Interviewer: What chemical problem does this site on a bacterial acyl-CoA thioesterase pose?

Designer: A binder has to cover a nonpolar patch and pair with an exposed strand edge, while accommodating acidic residues and an arginine-rich helix close together. Every structure and outcome here is computed, with no binding measurement behind it.

Interviewer: The target is: MEAKAVSASRAEFTHLVLPPDTNALGTIFGGRIMEWVDIAAAIVSQRHCRTTAVTASIDELHFIHPVRLGDIVILKVSVNYVHKSSMEIGVSVEAEDPRSGLRRQTSSAFLTFVALDEAGKPTPVPPLILETQEDQKRFEAGRIRMERRKQQRLKRQKKG

The starting minibinder, 64 residues long, is: MTLEEYIEKVKFQFSDYDLSPKKESDDEVTIRLYRDGELQFELVADRDDDGEWDGRFYSPPFIR

Modelled complex:
Amino acid sequence: MEAKAVSASRAEFTHLVLPPDTNALGTIFGGRIMEWVDIAAAIVSQRHCRTTAVTASIDELHFIHPVRLGDIVILKVSVNYVHKSSMEIGVSVEAEDPRSGLRRQTSSAFLTFVALDEAGKPTPVPPLILETQEDQKRFEAGRIRMERRKQQRLKRQKKG
Amino acid sequence: MTLEEYIEKVKFQFSDYDLSPKKESDDEVTIRLYRDGELQFELVADRDDDGEWDGRFYSPPFIR
């Protein structure tokens, strides 16, 4: 299976926040952000694996600053880490004030996607080519996060 | 931030869902998020020594 560069699937997505996206106070619904994040990550994951890919989890979604009606939302998405059939996708969410042009990071997320074959079974994904130091840092951090998620899952099973 | 304050923050941010919180401890909570009676996400969150909450959303393994 031929390896693929992180840059080969990387993408940026832009949304304008409209009234249906917001609560009565003009703050975007969390579910709207999660939907945009999930779809963007699905696109990038499928570009990497070229199969169906399904969301296994939305990990570490952090809401740093409010997003309001009329903001321009920018999602920057790339594959951080791959292992077997799994892909960790990183998403950075920024909001741009359309009047001033000032940007601030409002959210970040890591998502785990699983590639599936035509029978719906997990299938191996291409290895990553790590072209830059940043790619290497994201890969190692992704490996560590995957191990932490495994340990957290084991903790929940013992309590359950 | 207290557990109760964190839960209210999550309820405000995700007011488009029905939330079902389950307190695990003063520093740990599991919140299930439903839409139309169907489980969409499970948020597992804990508080660190600095009082900061960190959470992780899980999707059910057979949706999408």

What is the expected affinity change for R56E+P61R?

Designer: A large increase, making this the current lead. On the binder's pairing strand, R56 sits near the like charge of target R149. E56 forms a salt bridge there and hydrogen-bonds to target S57, despite approaching acidic D59. In the following binder loop, R61 adds a hydrogen bond to the target's G120 backbone. Either replacement could contribute.

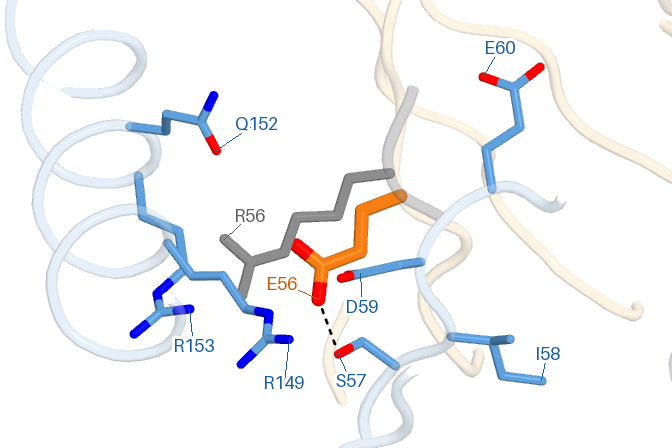
R56E near target S57, D59 and R149, with the old side chain gray, the new one orange and target residues blue. Throughout, dashed lines are the polar contacts of just the one model drawn; the text follows the consensus of the predictions, so the two can differ.

Interviewer: Does the binder attach better after Q13L+S59A?

Designer: No, it is predicted to attach far less well. In the binder's helix, L13 keeps the backbone bond to target G30 but loses glutamine's packing against G30 and F63. In the loop, A59 loses serine's hydrogen bond to the target's T55 backbone. Their separate costs are unknown.

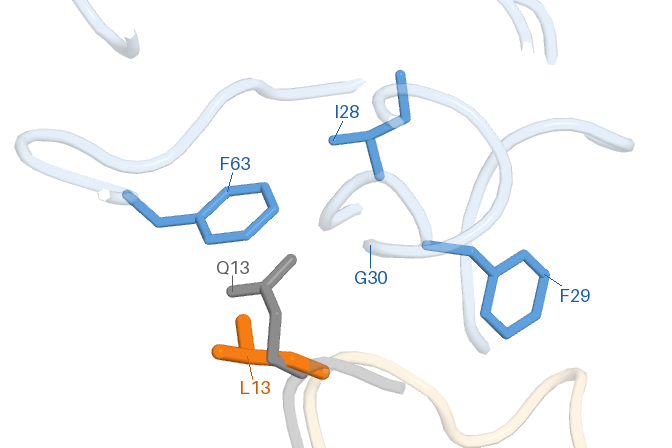
Q13L near target G30 and F63.

Interviewer: If F14K is the only difference from the current lead, does binding stay the same?

Designer: No, predicted binding falls sharply. This loop phenylalanine lies against target G30, G31 and M34, whereas lysine touches only G30. Glycines leave backbone exposed, and a flat ring probably covers it better than a flexible, charged chain.

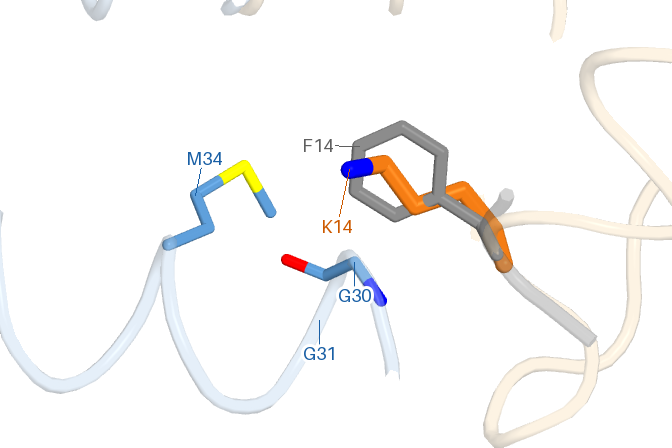
F14K near target G30, G31 and M34.

Interviewer: Good or bad for binding: D16K+E56H?

Designer: Very bad, by prediction. The variant cannot be placed reliably, so its contacts are unknown. It gives up two carboxylates: loop residue D16, which bonds to the target's G31 backbone, and E56, which pairs with target R149.

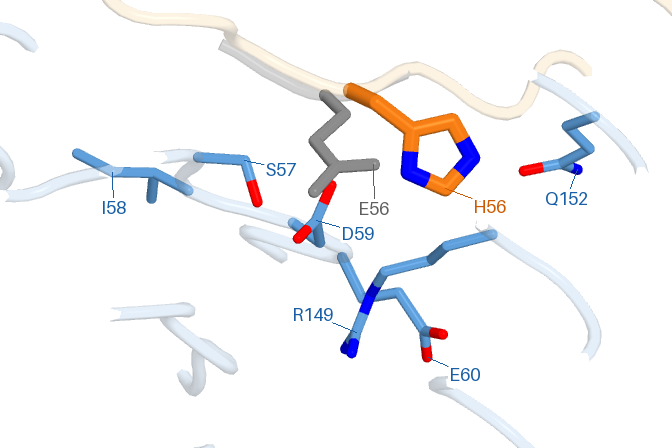
E56H near target S57, D59 and R149.

Interviewer: How is affinity expected to change with E56K alone?

Designer: It drops steeply. Lysine rests against target D59 but loses the bonds to S57 and R149, and binder Y6 loses contact with target E60. A positive charge seems poorly suited beside the arginine-rich helix, even with an aspartate nearby.

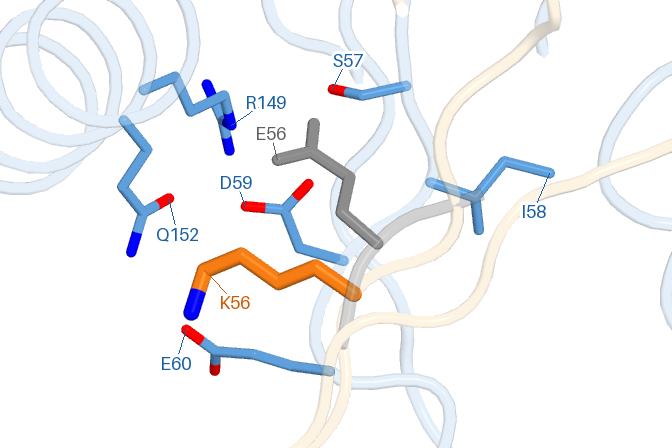
E56K near target S57, D59 and R149.

Interviewer: Does L43Y improve attachment?

Designer: No, modelled attachment weakens. This strand leucine only grazes target E60. Tyrosine packs against it and adds a hydrogen bond, while binder Y6 loses its packing there. The two tyrosines may compete for one partner.

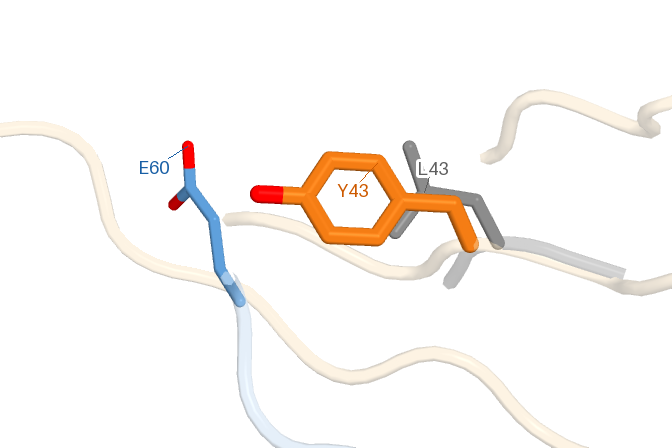
L43Y beside target E60.

Interviewer: Would E56A alone leave binding unchanged?

Designer: No, predicted binding decreases. Alanine touches target D59 but cannot bond to S57 or R149. The penalty is smaller than with lysine, suggesting that glutamate helps in itself and that a positive charge costs extra.

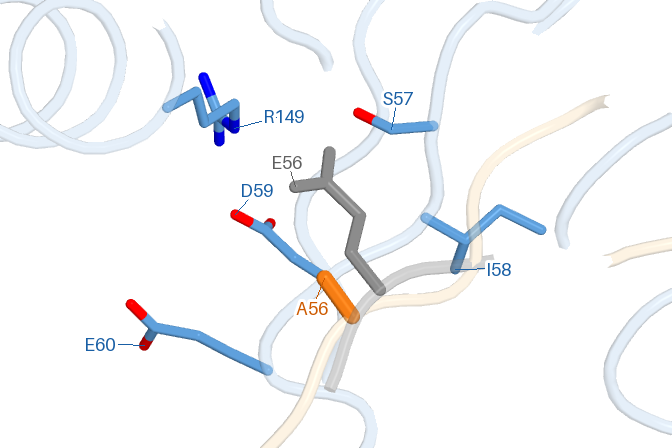
E56A near target S57, D59 and R149.

Interviewer: Is F57Y+S59I good or bad for binding?

Designer: The prediction is very bad, with no trustworthy bound arrangement. In the current lead, F57 on the pairing strand nestles against target M34, I58 and E60, and S59 bonds to the target backbone at T55 and A56. Burying a hydroxyl or crowding the loop could be responsible.

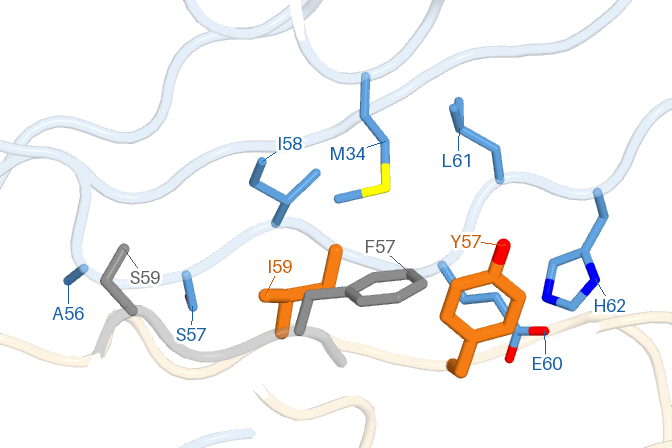
F57Y+S59I laid onto the earlier design's pose, near target M34, A56 and I58.

Interviewer: What affinity change is expected from D16E+F57H?

Designer: A large decrease. E16 preserves the contacts with target F29 and G31, but H57 leaves M34 and I58 for target H62, and the binder shifts. That points toward the polar histidine, although this trial does not isolate it.

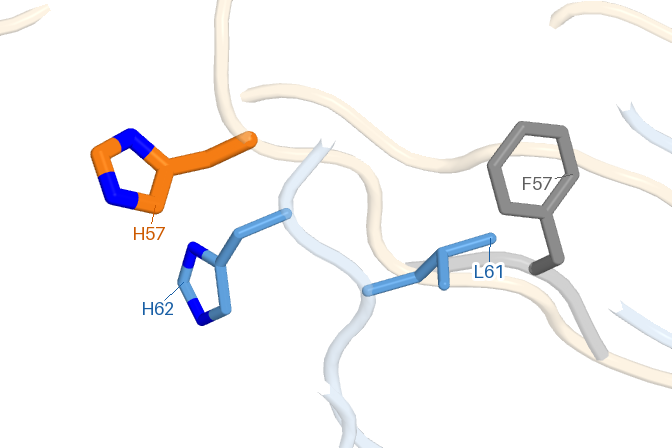
F57H near target L61 and H62, with the old binder laid onto the new pose.

Interviewer: Does the binder hold on better with F57L?

Designer: No, its predicted hold is much weaker. Leucine keeps the backbone bond and packing with target I58 but loses M34 and E60, and binder F41 loses its own I58 contact. Being nonpolar is apparently insufficient without the ring's reach and shape.

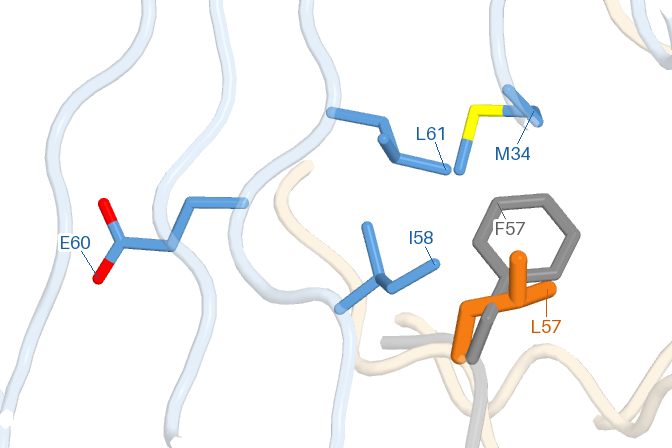
F57L near target M34, I58 and E60.

Interviewer: With F41W as the only replacement, is binding the same?

Designer: No, predicted binding increases, and W41 joins the current lead. At this strand position, tryptophan keeps phenylalanine's contacts with target M34 and I58 and also reaches T55. The larger ring probably fills the space more completely. Binder Y58 also gains a hydrogen bond to target R156.

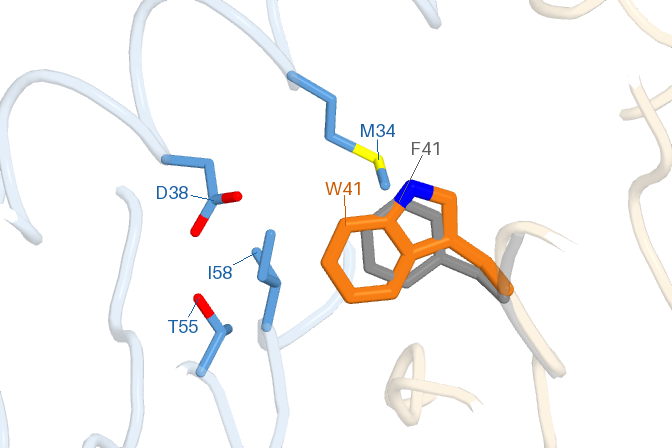
F41W near target M34, T55 and I58.

Interviewer: Good or bad: E28R+F62E?

Designer: Good for predicted binding, so both are carried forward. Strand residue 28 trades a salt bridge with target K159 for packing beside positively charged R156. Loop residue 62 keeps target A56 but loses V54, T55 and V114. Those changes do not explain the gain. Elsewhere, binder D46 and Y58 gain hydrogen bonds to target Q152 and R153 respectively, and E56 switches its salt bridge from target R149 to R153, perhaps improving the fit along that helix.

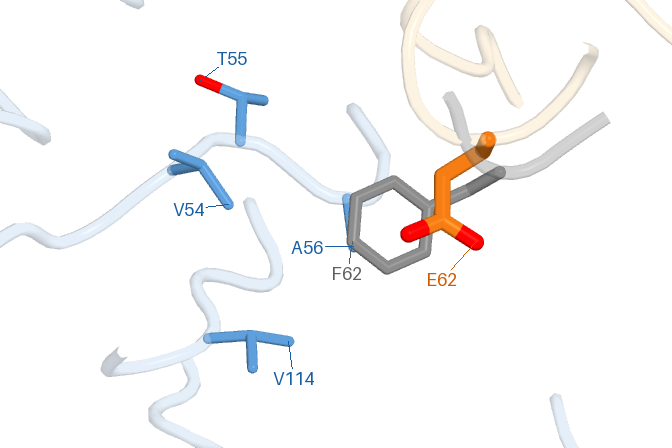
F62E near target V54, T55, A56 and V114.

Interviewer: What is D46G+R61P expected to do to affinity?

Designer: Lower it greatly. Glycine removes D46's hydrogen bond to target Q152 and salt bridge with R156, and may loosen the binder's strand. Binder R28 and V44 also lose R156. R61 only brushes target V54 and proline makes no lasting contact, so D46G is the likelier cause, though untested alone.

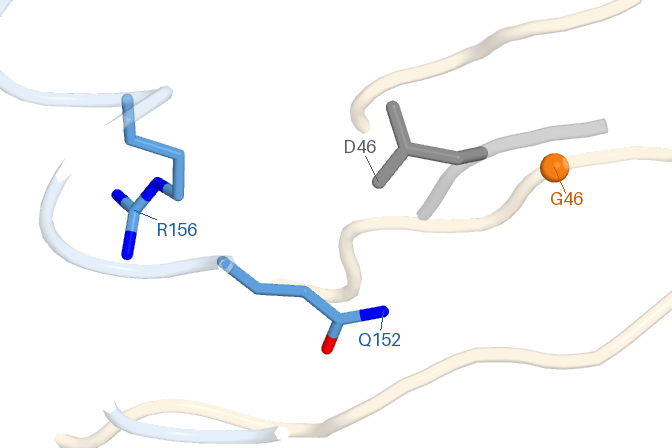
D46G near target Q152 and R156.

Interviewer: Is attachment better after E56K+F57L?

Designer: No, it is computed to be far worse, and no dependable placement emerges. The replacements remove the carboxylate facing target R153 and the ring against M34. Each is also unfavorable alone in the earlier lead.

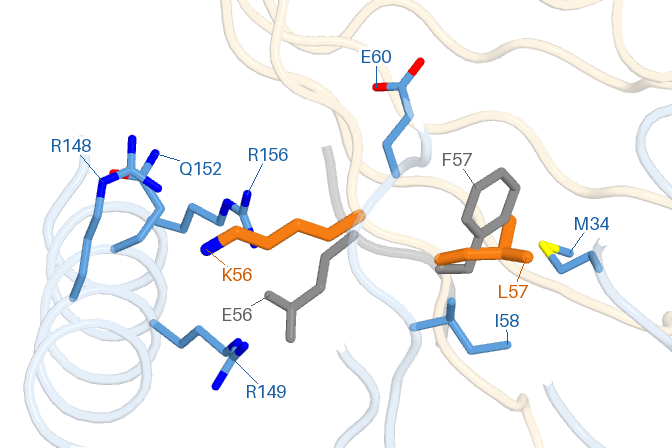
E56K+F57L laid onto the earlier design's pose, near target M34, I58 and R149.

Interviewer: Would binding hold steady with just F57T?

Designer: No, it is predicted to decrease. Threonine retains target I58 but loses M34 and E60, and binder W41 slips off target T55. The contacts do not explain why this costs less than leucine, and the two are compared with different leads.

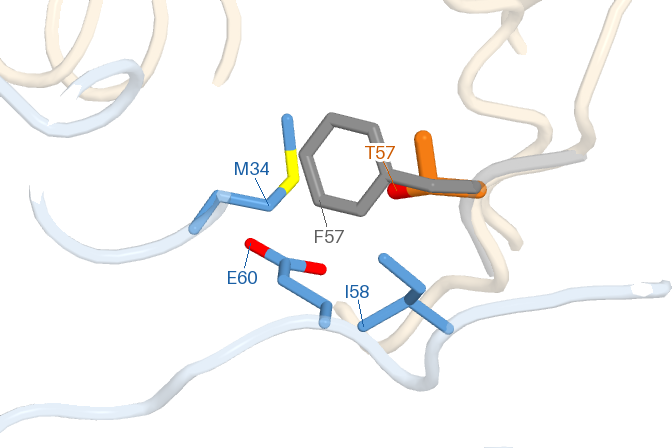
F57T near target M34, I58 and E60.

Interviewer: Is Y17N good or bad for binding?

Designer: Neither, as predicted binding is about the same, and the current lead keeps Y17. This loop tyrosine rests on target G31, which asparagine hardly reaches, so that contact seems to matter little.

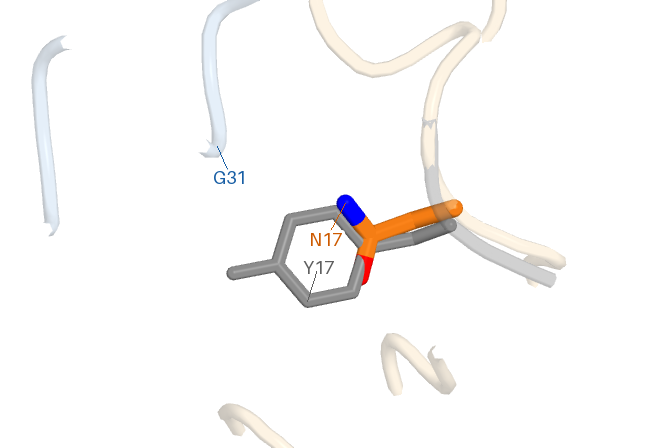
Y17N beside target G31.

Interviewer: Which design comes out best overall?

Designer: The one with E28R+F41W+R56E+P61R+F62E, which has a confidently modelled interface and is predicted to bind far better than the start: MTLEEYIEKVKFQFSDYDLSPKKESDDRVTIRLYRDGELQWELVADRDDDGEWDGEFYSPREIR

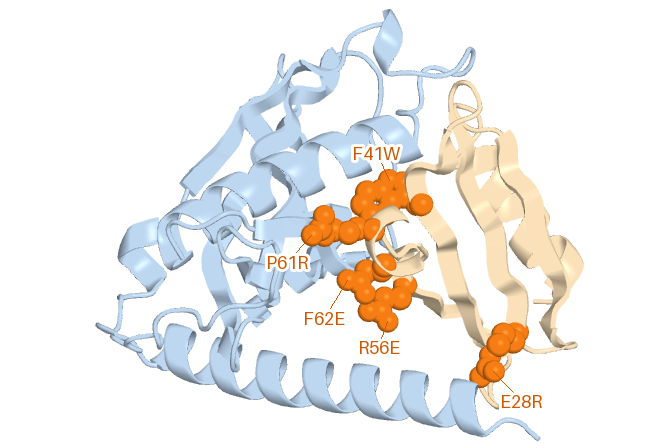
The final complex, with the target pale blue, the binder pale orange and side chains that differ from the start as orange spheres.

Interviewer: What does this target want from a binder?

Designer: The predictions favor aromatic rings around target M34: phenylalanine at binder positions 14 and 57, and tryptophan at 41. Alongside them, binder G55, F57 and S59 pair with the target's backbone. Acidic side chains suit the arginine-rich helix, with glutamate at binder position 56 and probably aspartate at 46. Binder Q13, D16 and S59 look worth keeping, as do R28 and E62, though that evidence comes only from paired replacements.

The predictions disfavor lysine at binder positions 14 and 56, smaller or more polar residues at 57, and tyrosine at 43, despite its added hydrogen bond.